# Side-chain swaps in an antibody Fv against a LuxR-family regulator

The target is a transcriptional regulator protein of the LuxR family.

Target sequence: MRRGDHAARAHDRRTGAMSAVTSAVTPREREIIGWMAQGKTAAEIGTILGISPITVNTHISNAKAKLGVFKETALVAAALRNGIIR

Starting Fv, numbered sequentially along each chain: VH: EVQLVESGGGLVQPGGSLRLSCAASGFTSNIDNMHWVRQAPGKGLEWVASISLFFGWTYYADSVKGRFTISADTSKNTAYLQMNSLRAEDTAVYYCARDDYRYNPPIGQTIAYWGQGTLVTVSS VL: DIQMTQSPSSLSASVGDRVTITCRASQSIDSALAWYQQKPGKAPKLLIYSASSLQSGVPSRFSGSRSGTDFTLTISSLQPEDFATYYCQQYYDTPYTFGQGTKVEIK

All structures and binding effects here are computed predictions, and experiments could show something different.

## Heavy-chain Y59R + light-chain S50K

This pair is predicted to bind worse than the starting design, which remains the reference. Heavy-chain Y59 rests against target P27, while light-chain S50 only grazes target G50. The variant cannot be placed reliably, so its contacts are unknown. Losing the ring against proline may be costly, but so may the added positive charge.

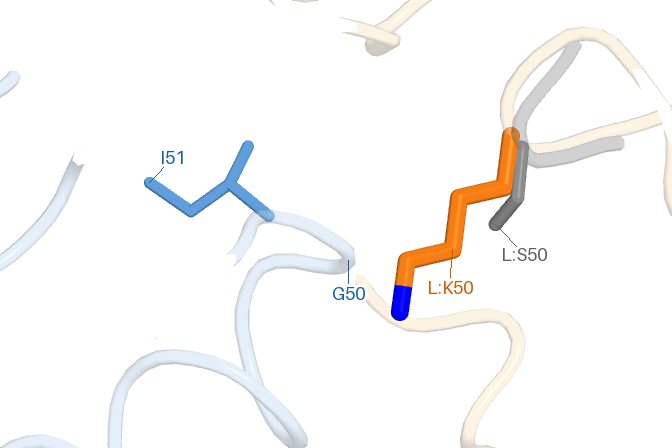
Light-chain S50K overlaid on the reference pose near target G50 and I51, with the old side chain gray, the new one orange and target residues blue. Only one of the repeated predictions is pictured each time, with dashes for its possible hydrogen bonds; the text follows the consensus of the predictions, so the two can differ.

## Heavy-chain F54S + light-chain D30W

The variant is predicted to bind worse and is set aside. In the reference, heavy-chain F54 lies against target W35 and Q38, and light-chain D30 hydrogen-bonds to target S52 and T55. No dependable pose emerges after the swaps. Chemically, serine offers little of phenylalanine's packing surface, and tryptophan cannot accept hydrogen bonds as a carboxylate does.

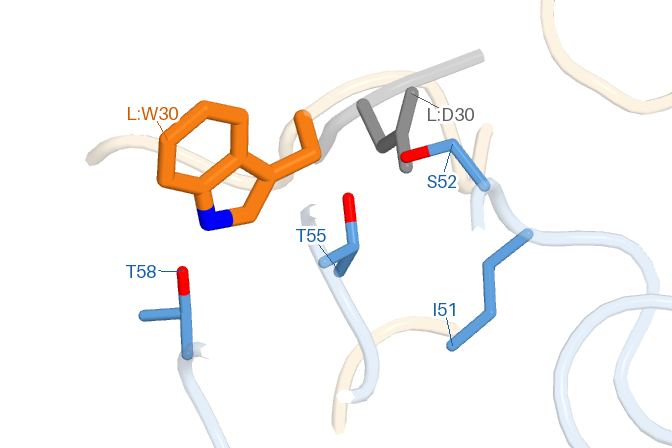
Light-chain D30W beside target I51, S52, T55 and T58.

## Heavy-chain Y101E + light-chain Y92W

Predicted binding is worse, so both tyrosines stay. Heavy-chain Y101 covers target T47 and I48. Light-chain Y92 leans on target T55 and H59 while its backbone hydrogen-bonds to target R28. The new arrangement is uncertain, though glutamate seems a poor partner for isoleucine, and tryptophan might crowd its site.

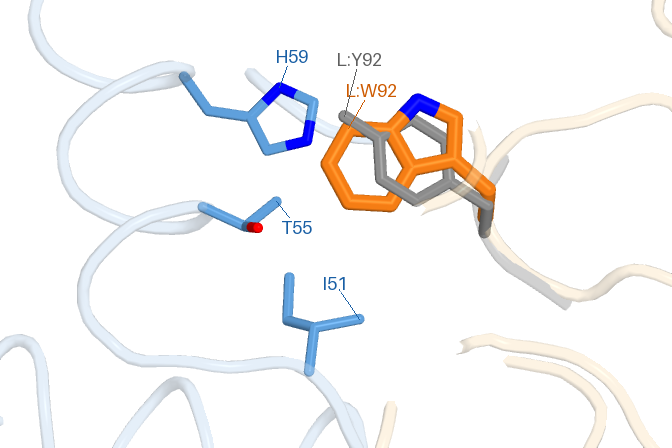
Light-chain Y92W overlaid on the reference pose, with target I51, T55 and H59.

## Heavy-chain F54Y + F55L

These swaps are also predicted to bind worse and are dropped. The two phenylalanines share target W35, with F54 extending to target Q38 and F55 to target G34. Glycine leaves a helix surface open to a flat ring, which branched leucine may cover less well. Without a trustworthy pose for the variant, that remains an inference.

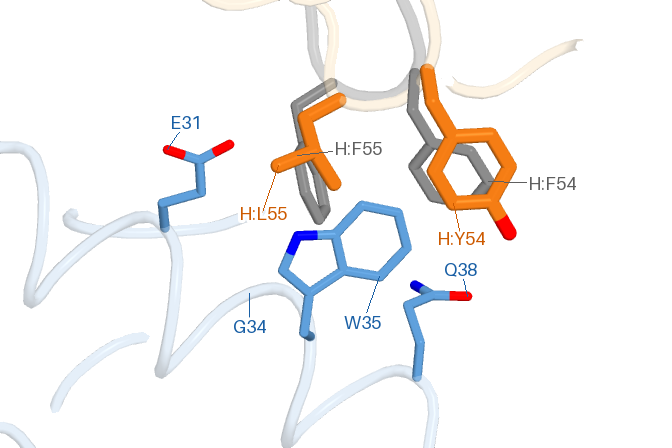
Heavy-chain F54Y + F55L overlaid on the reference pose, with target E31, G34, W35 and Q38.

## Heavy-chain N33R + N104P

This design is predicted to bind better and becomes the reference. Heavy-chain N33 hardly reaches target E31, whereas the longer R33 forms a salt bridge with it, despite sitting near the like charge of target R28. Heavy-chain W57 also gains contact with E31, while light-chain Y96 loses its hydrogen bond to R28.

Heavy-chain position 104 makes no lasting contact in either form. The salt bridge is the visible explanation, but proline could contribute by restricting CDR-H3.

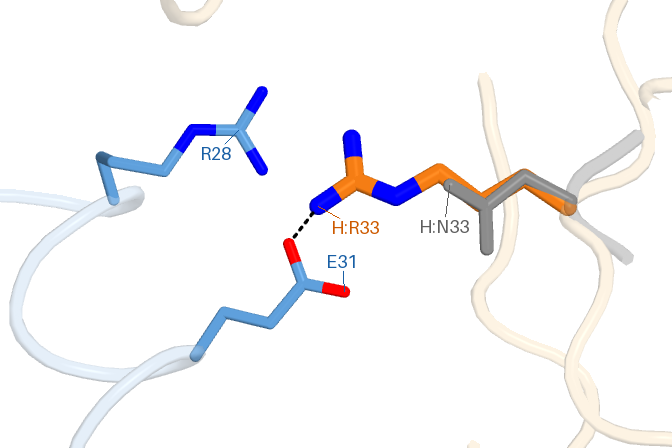
Heavy-chain N33R with target R28 and E31.

## Heavy-chain Y103S + I107R

Binding is predicted to be better again, and both swaps are carried forward. Neither CDR-H3 position engages the target consistently before or after, so the contacts do not explain the gain.

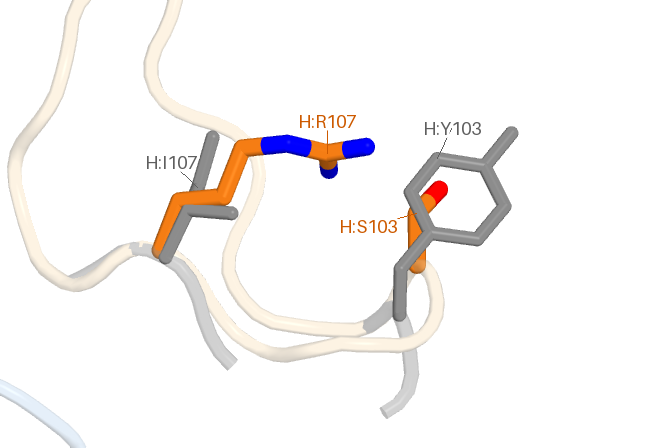
Heavy-chain Y103S + I107R, with no target residue near enough to draw.

## Heavy-chain F54L + W57V

The result is predicted to bind far worse, leaving the reference unchanged. Heavy-chain W57 spans target R30, E31 and I85, and heavy-chain F54 meets target W35 and Q38. The variant has no reliable placement. Its side chains are still hydrophobic, which suggests that size or ring shape matters at one or both positions.

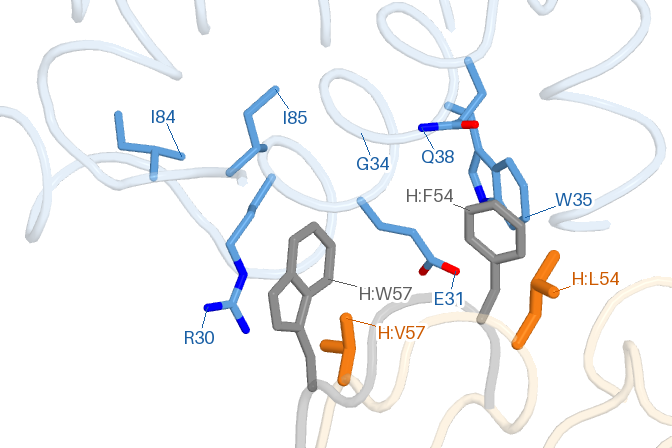
Heavy-chain F54L + W57V overlaid on the reference pose, with target residues including R30, E31, W35, Q38 and I85.

## Heavy-chain F54Y + W57F

This pair, too, is predicted to bind far worse and is discarded. Heavy-chain Y54 keeps the packing against target W35 and Q38 and adds a hydrogen bond to Q38. Heavy-chain F57 still meets target R30 and I85 but no longer reaches E31. The smaller ring or the cost of desolvating the new hydroxyl could be responsible. Either way, an extra hydrogen bond does not rescue the pair.

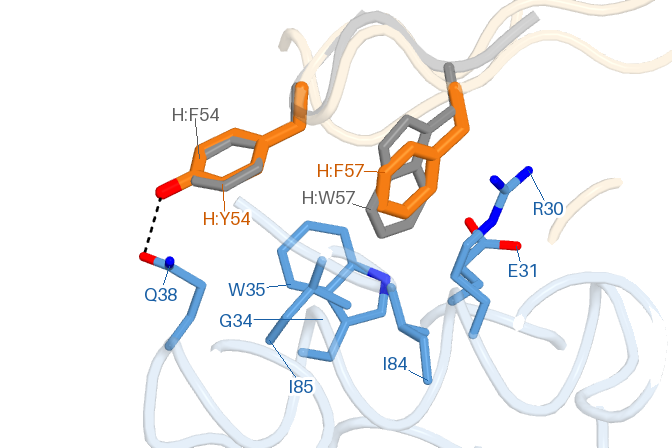
Heavy-chain F54Y + W57F among target residues including R30, E31, W35, Q38 and I85.

## Heavy-chain F55I + light-chain Y96D

Much worse binding is predicted, and neither swap is kept. Heavy-chain F55 covers target G34 and W35, while light-chain Y96 now only brushes target R28. Aspartate could in principle pair with that arginine, but there is no credible pose to show it. As with leucine earlier, losing the flat ring at heavy-chain 55 may contribute.

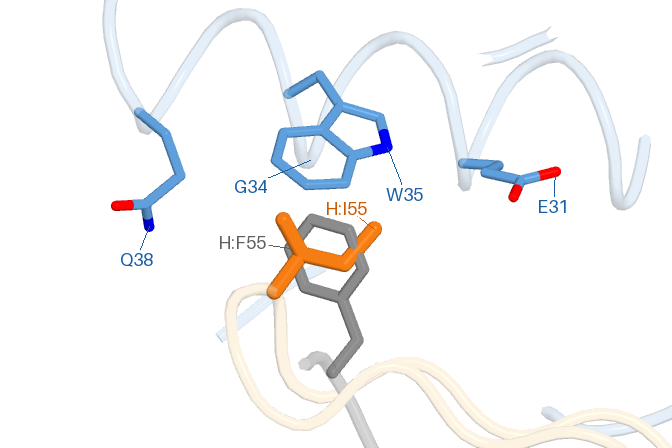
Heavy-chain F55I with target E31, G34, W35 and Q38.

## Heavy-chain R33Y + light-chain Y91H

Together these swaps are predicted to bind better, giving a new reference. Heavy-chain Y33 replaces the salt bridge to target E31 with a hydrogen bond and ring packing. It thus holds the glutamate without putting a positive charge beside target R28, a plausible advantage.

Light-chain H91 keeps the backbone hydrogen bond that tyrosine makes to R28. This round cannot divide the credit between the two swaps.

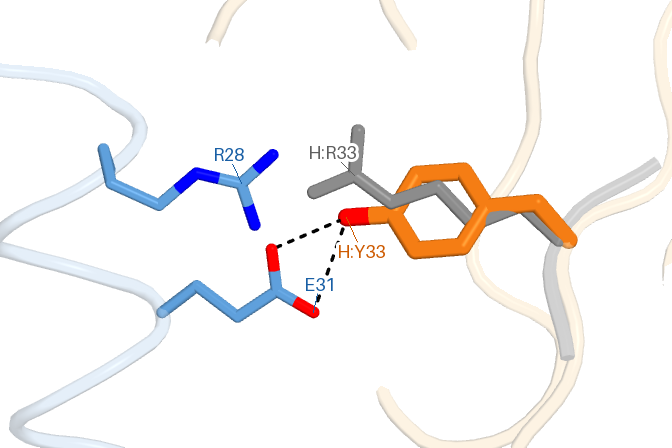
Heavy-chain R33Y with target R28 and E31.

## Light-chain S31D + H91Y

The variant is predicted to bind far worse, so the reference stands. Light-chain S31 scarcely meets target G50, whereas D31 hydrogen-bonds to target T55. Light-chain Y91 retains its bond to target R28, contacts target G50 and I51, and bonds to the G50 backbone.

Against those gains, neighboring light-chain D30 shifts onto T55, losing its contact with I51 and its hydrogen bonds to the side chain and backbone of target S52. Adjacent aspartates may repel, or the larger ring may displace D30.

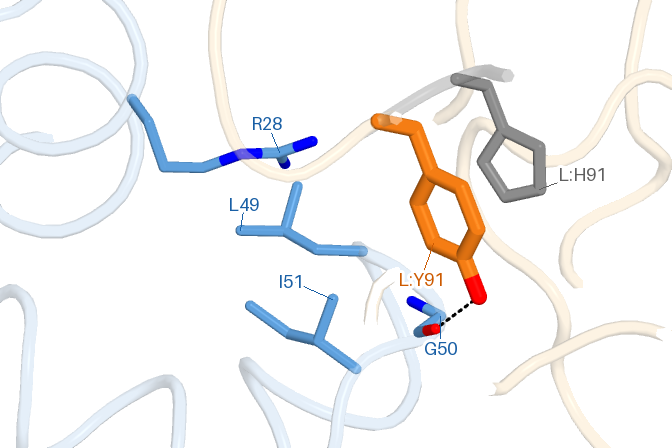
Light-chain H91Y with target R28, L49, G50 and I51.

## Heavy-chain P105R + P106K

This round is predicted to bind much worse, and the prolines are retained. Heavy-chain position 105 has no persistent contact either way, but K106 loses the contact P106 makes with target T47. Elsewhere, heavy-chain Y59 picks up a hydrogen bond to target E31 as heavy-chain Q109 loses one, and light-chain D30 releases target I51 and the S52 backbone. The prolines may hold CDR-H3 in a shape that seats the whole Fv.

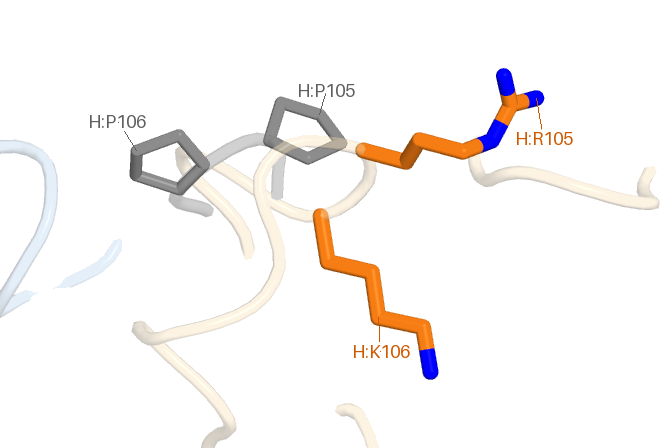
Heavy-chain P105R + P106K, with the reference binder overlaid on the new pose and no target residue near enough to draw.

## Heavy-chain F54Y + light-chain D30H

Predicted binding is far worse, and the pair is dropped. Heavy-chain Y54 again keeps its packing and adds a hydrogen bond to target Q38. Light-chain H30 lies against target T55 and T58, giving up aspartate's contact with target I51 and its hydrogen bonds to S52 and T55. Light-chain Y92 also loses I51 and its hydrogen bond to target H59. The disrupted light-chain network is a likely cause, although F54Y may share the cost.

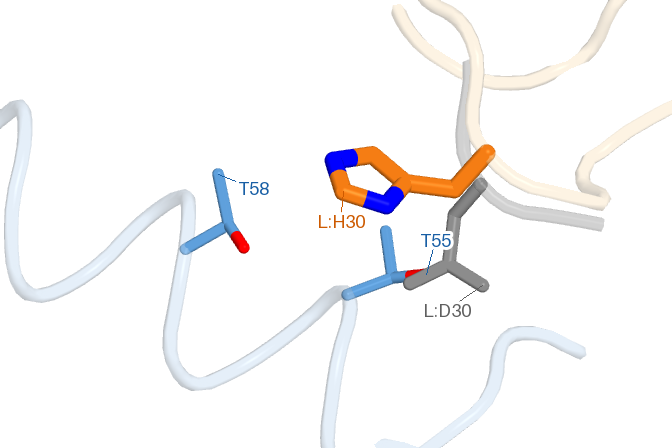
Light-chain D30H near target T55 and T58, with the reference binder overlaid on the new pose.

## Heavy-chain Y33R + light-chain D30H

This combination is predicted to bind far worse and is not adopted. Heavy-chain R33 trades tyrosine's hydrogen bond and packing for the salt bridge to target E31, again close to positive target R28. Light-chain H30 hydrogen-bonds to target T55 this time, but still misses I51 and S52. Both histidine variants lose the S52 bonds, supporting a role for aspartate without isolating it.

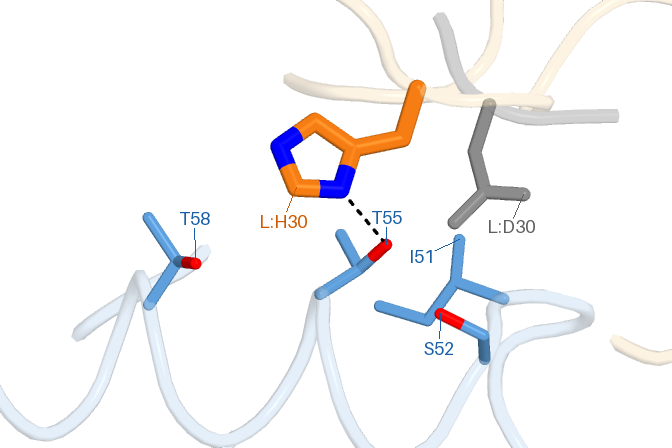
Light-chain D30H with target I51, S52, T55 and T58.

## Heavy-chain P105R + light-chain H91Y

Far worse binding is predicted here as well, and the reference holds. Heavy-chain R105, like the proline, makes no stable contact, yet heavy-chain P106 leaves target T47 and heavy-chain Q109 loses its bond to target E31, suggesting an altered loop.

Light-chain Y91 keeps its backbone bond to target R28 and meets target I51, which light-chain D30 loses. The same exchange occurs in both H91Y variants, so histidine may leave more room for D30.

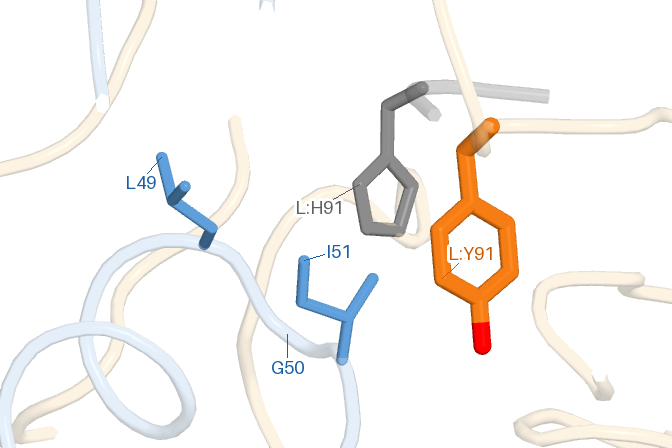
Light-chain H91Y with target L49, G50 and I51.

## Heavy-chain N33Y + Y103S + N104P + I107R + light-chain Y91H

The best design carries these accumulated swaps and comes from the heavy-chain R33Y + light-chain Y91H round. It is predicted to bind far better than the start, with moderate confidence in the modelled interface.

Final Fv: VH: EVQLVESGGGLVQPGGSLRLSCAASGFTSNIDYMHWVRQAPGKGLEWVASISLFFGWTYYADSVKGRFTISADTSKNTAYLQMNSLRAEDTAVYYCARDDYRSPPPRGQTIAYWGQGTLVTVSS VL: DIQMTQSPSSLSASVGDRVTITCRASQSIDSALAWYQQKPGKAPKLLIYSASSLQSGVPSRFSGSRSGTDFTLTISSLQPEDFATYYCQQHYDTPYTFGQGTKVEIK

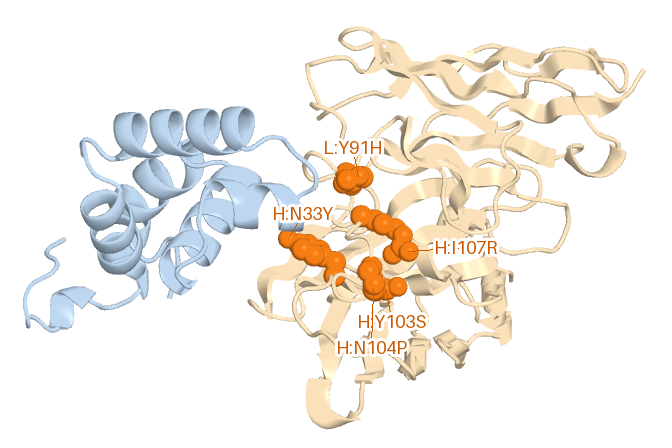
The whole final complex, with the target pale blue, the binder pale orange and side chains that differ from the start as orange spheres.

## What this target wants from a binder

Because every round pairs two swaps, preferences at single positions are inferred. The predictions favor broad aromatic faces in heavy-chain CDR-H2: F54 and F55 around target G34, W35 and Q38, W57 across target R30, E31 and I85, and Y59 on target P27. At heavy-chain 33, they favor a neutral, hydrogen-bonding ring that engages target E31 without repelling R28.

In CDR-H3, the favored design keeps Y101 against target T47 and I48, P106 against T47, and polar Q109 bonded to target R28 and E31. Loop residues without direct contacts also appear to matter.

On the light chain, the predictions favor a small carboxylate at position 30 for target S52 and T55, histidine at 91, and Y92 against target I51, T55 and H59. The backbones of the latter two hold target R28.

They disfavor shrinking the CDR-H2 aromatics, putting bulky rings at light-chain 30, and replacing heavy-chain P105 and P106 with basic residues. New hydrogen bonds that come at the expense of established contacts repeatedly accompany worse predicted binding.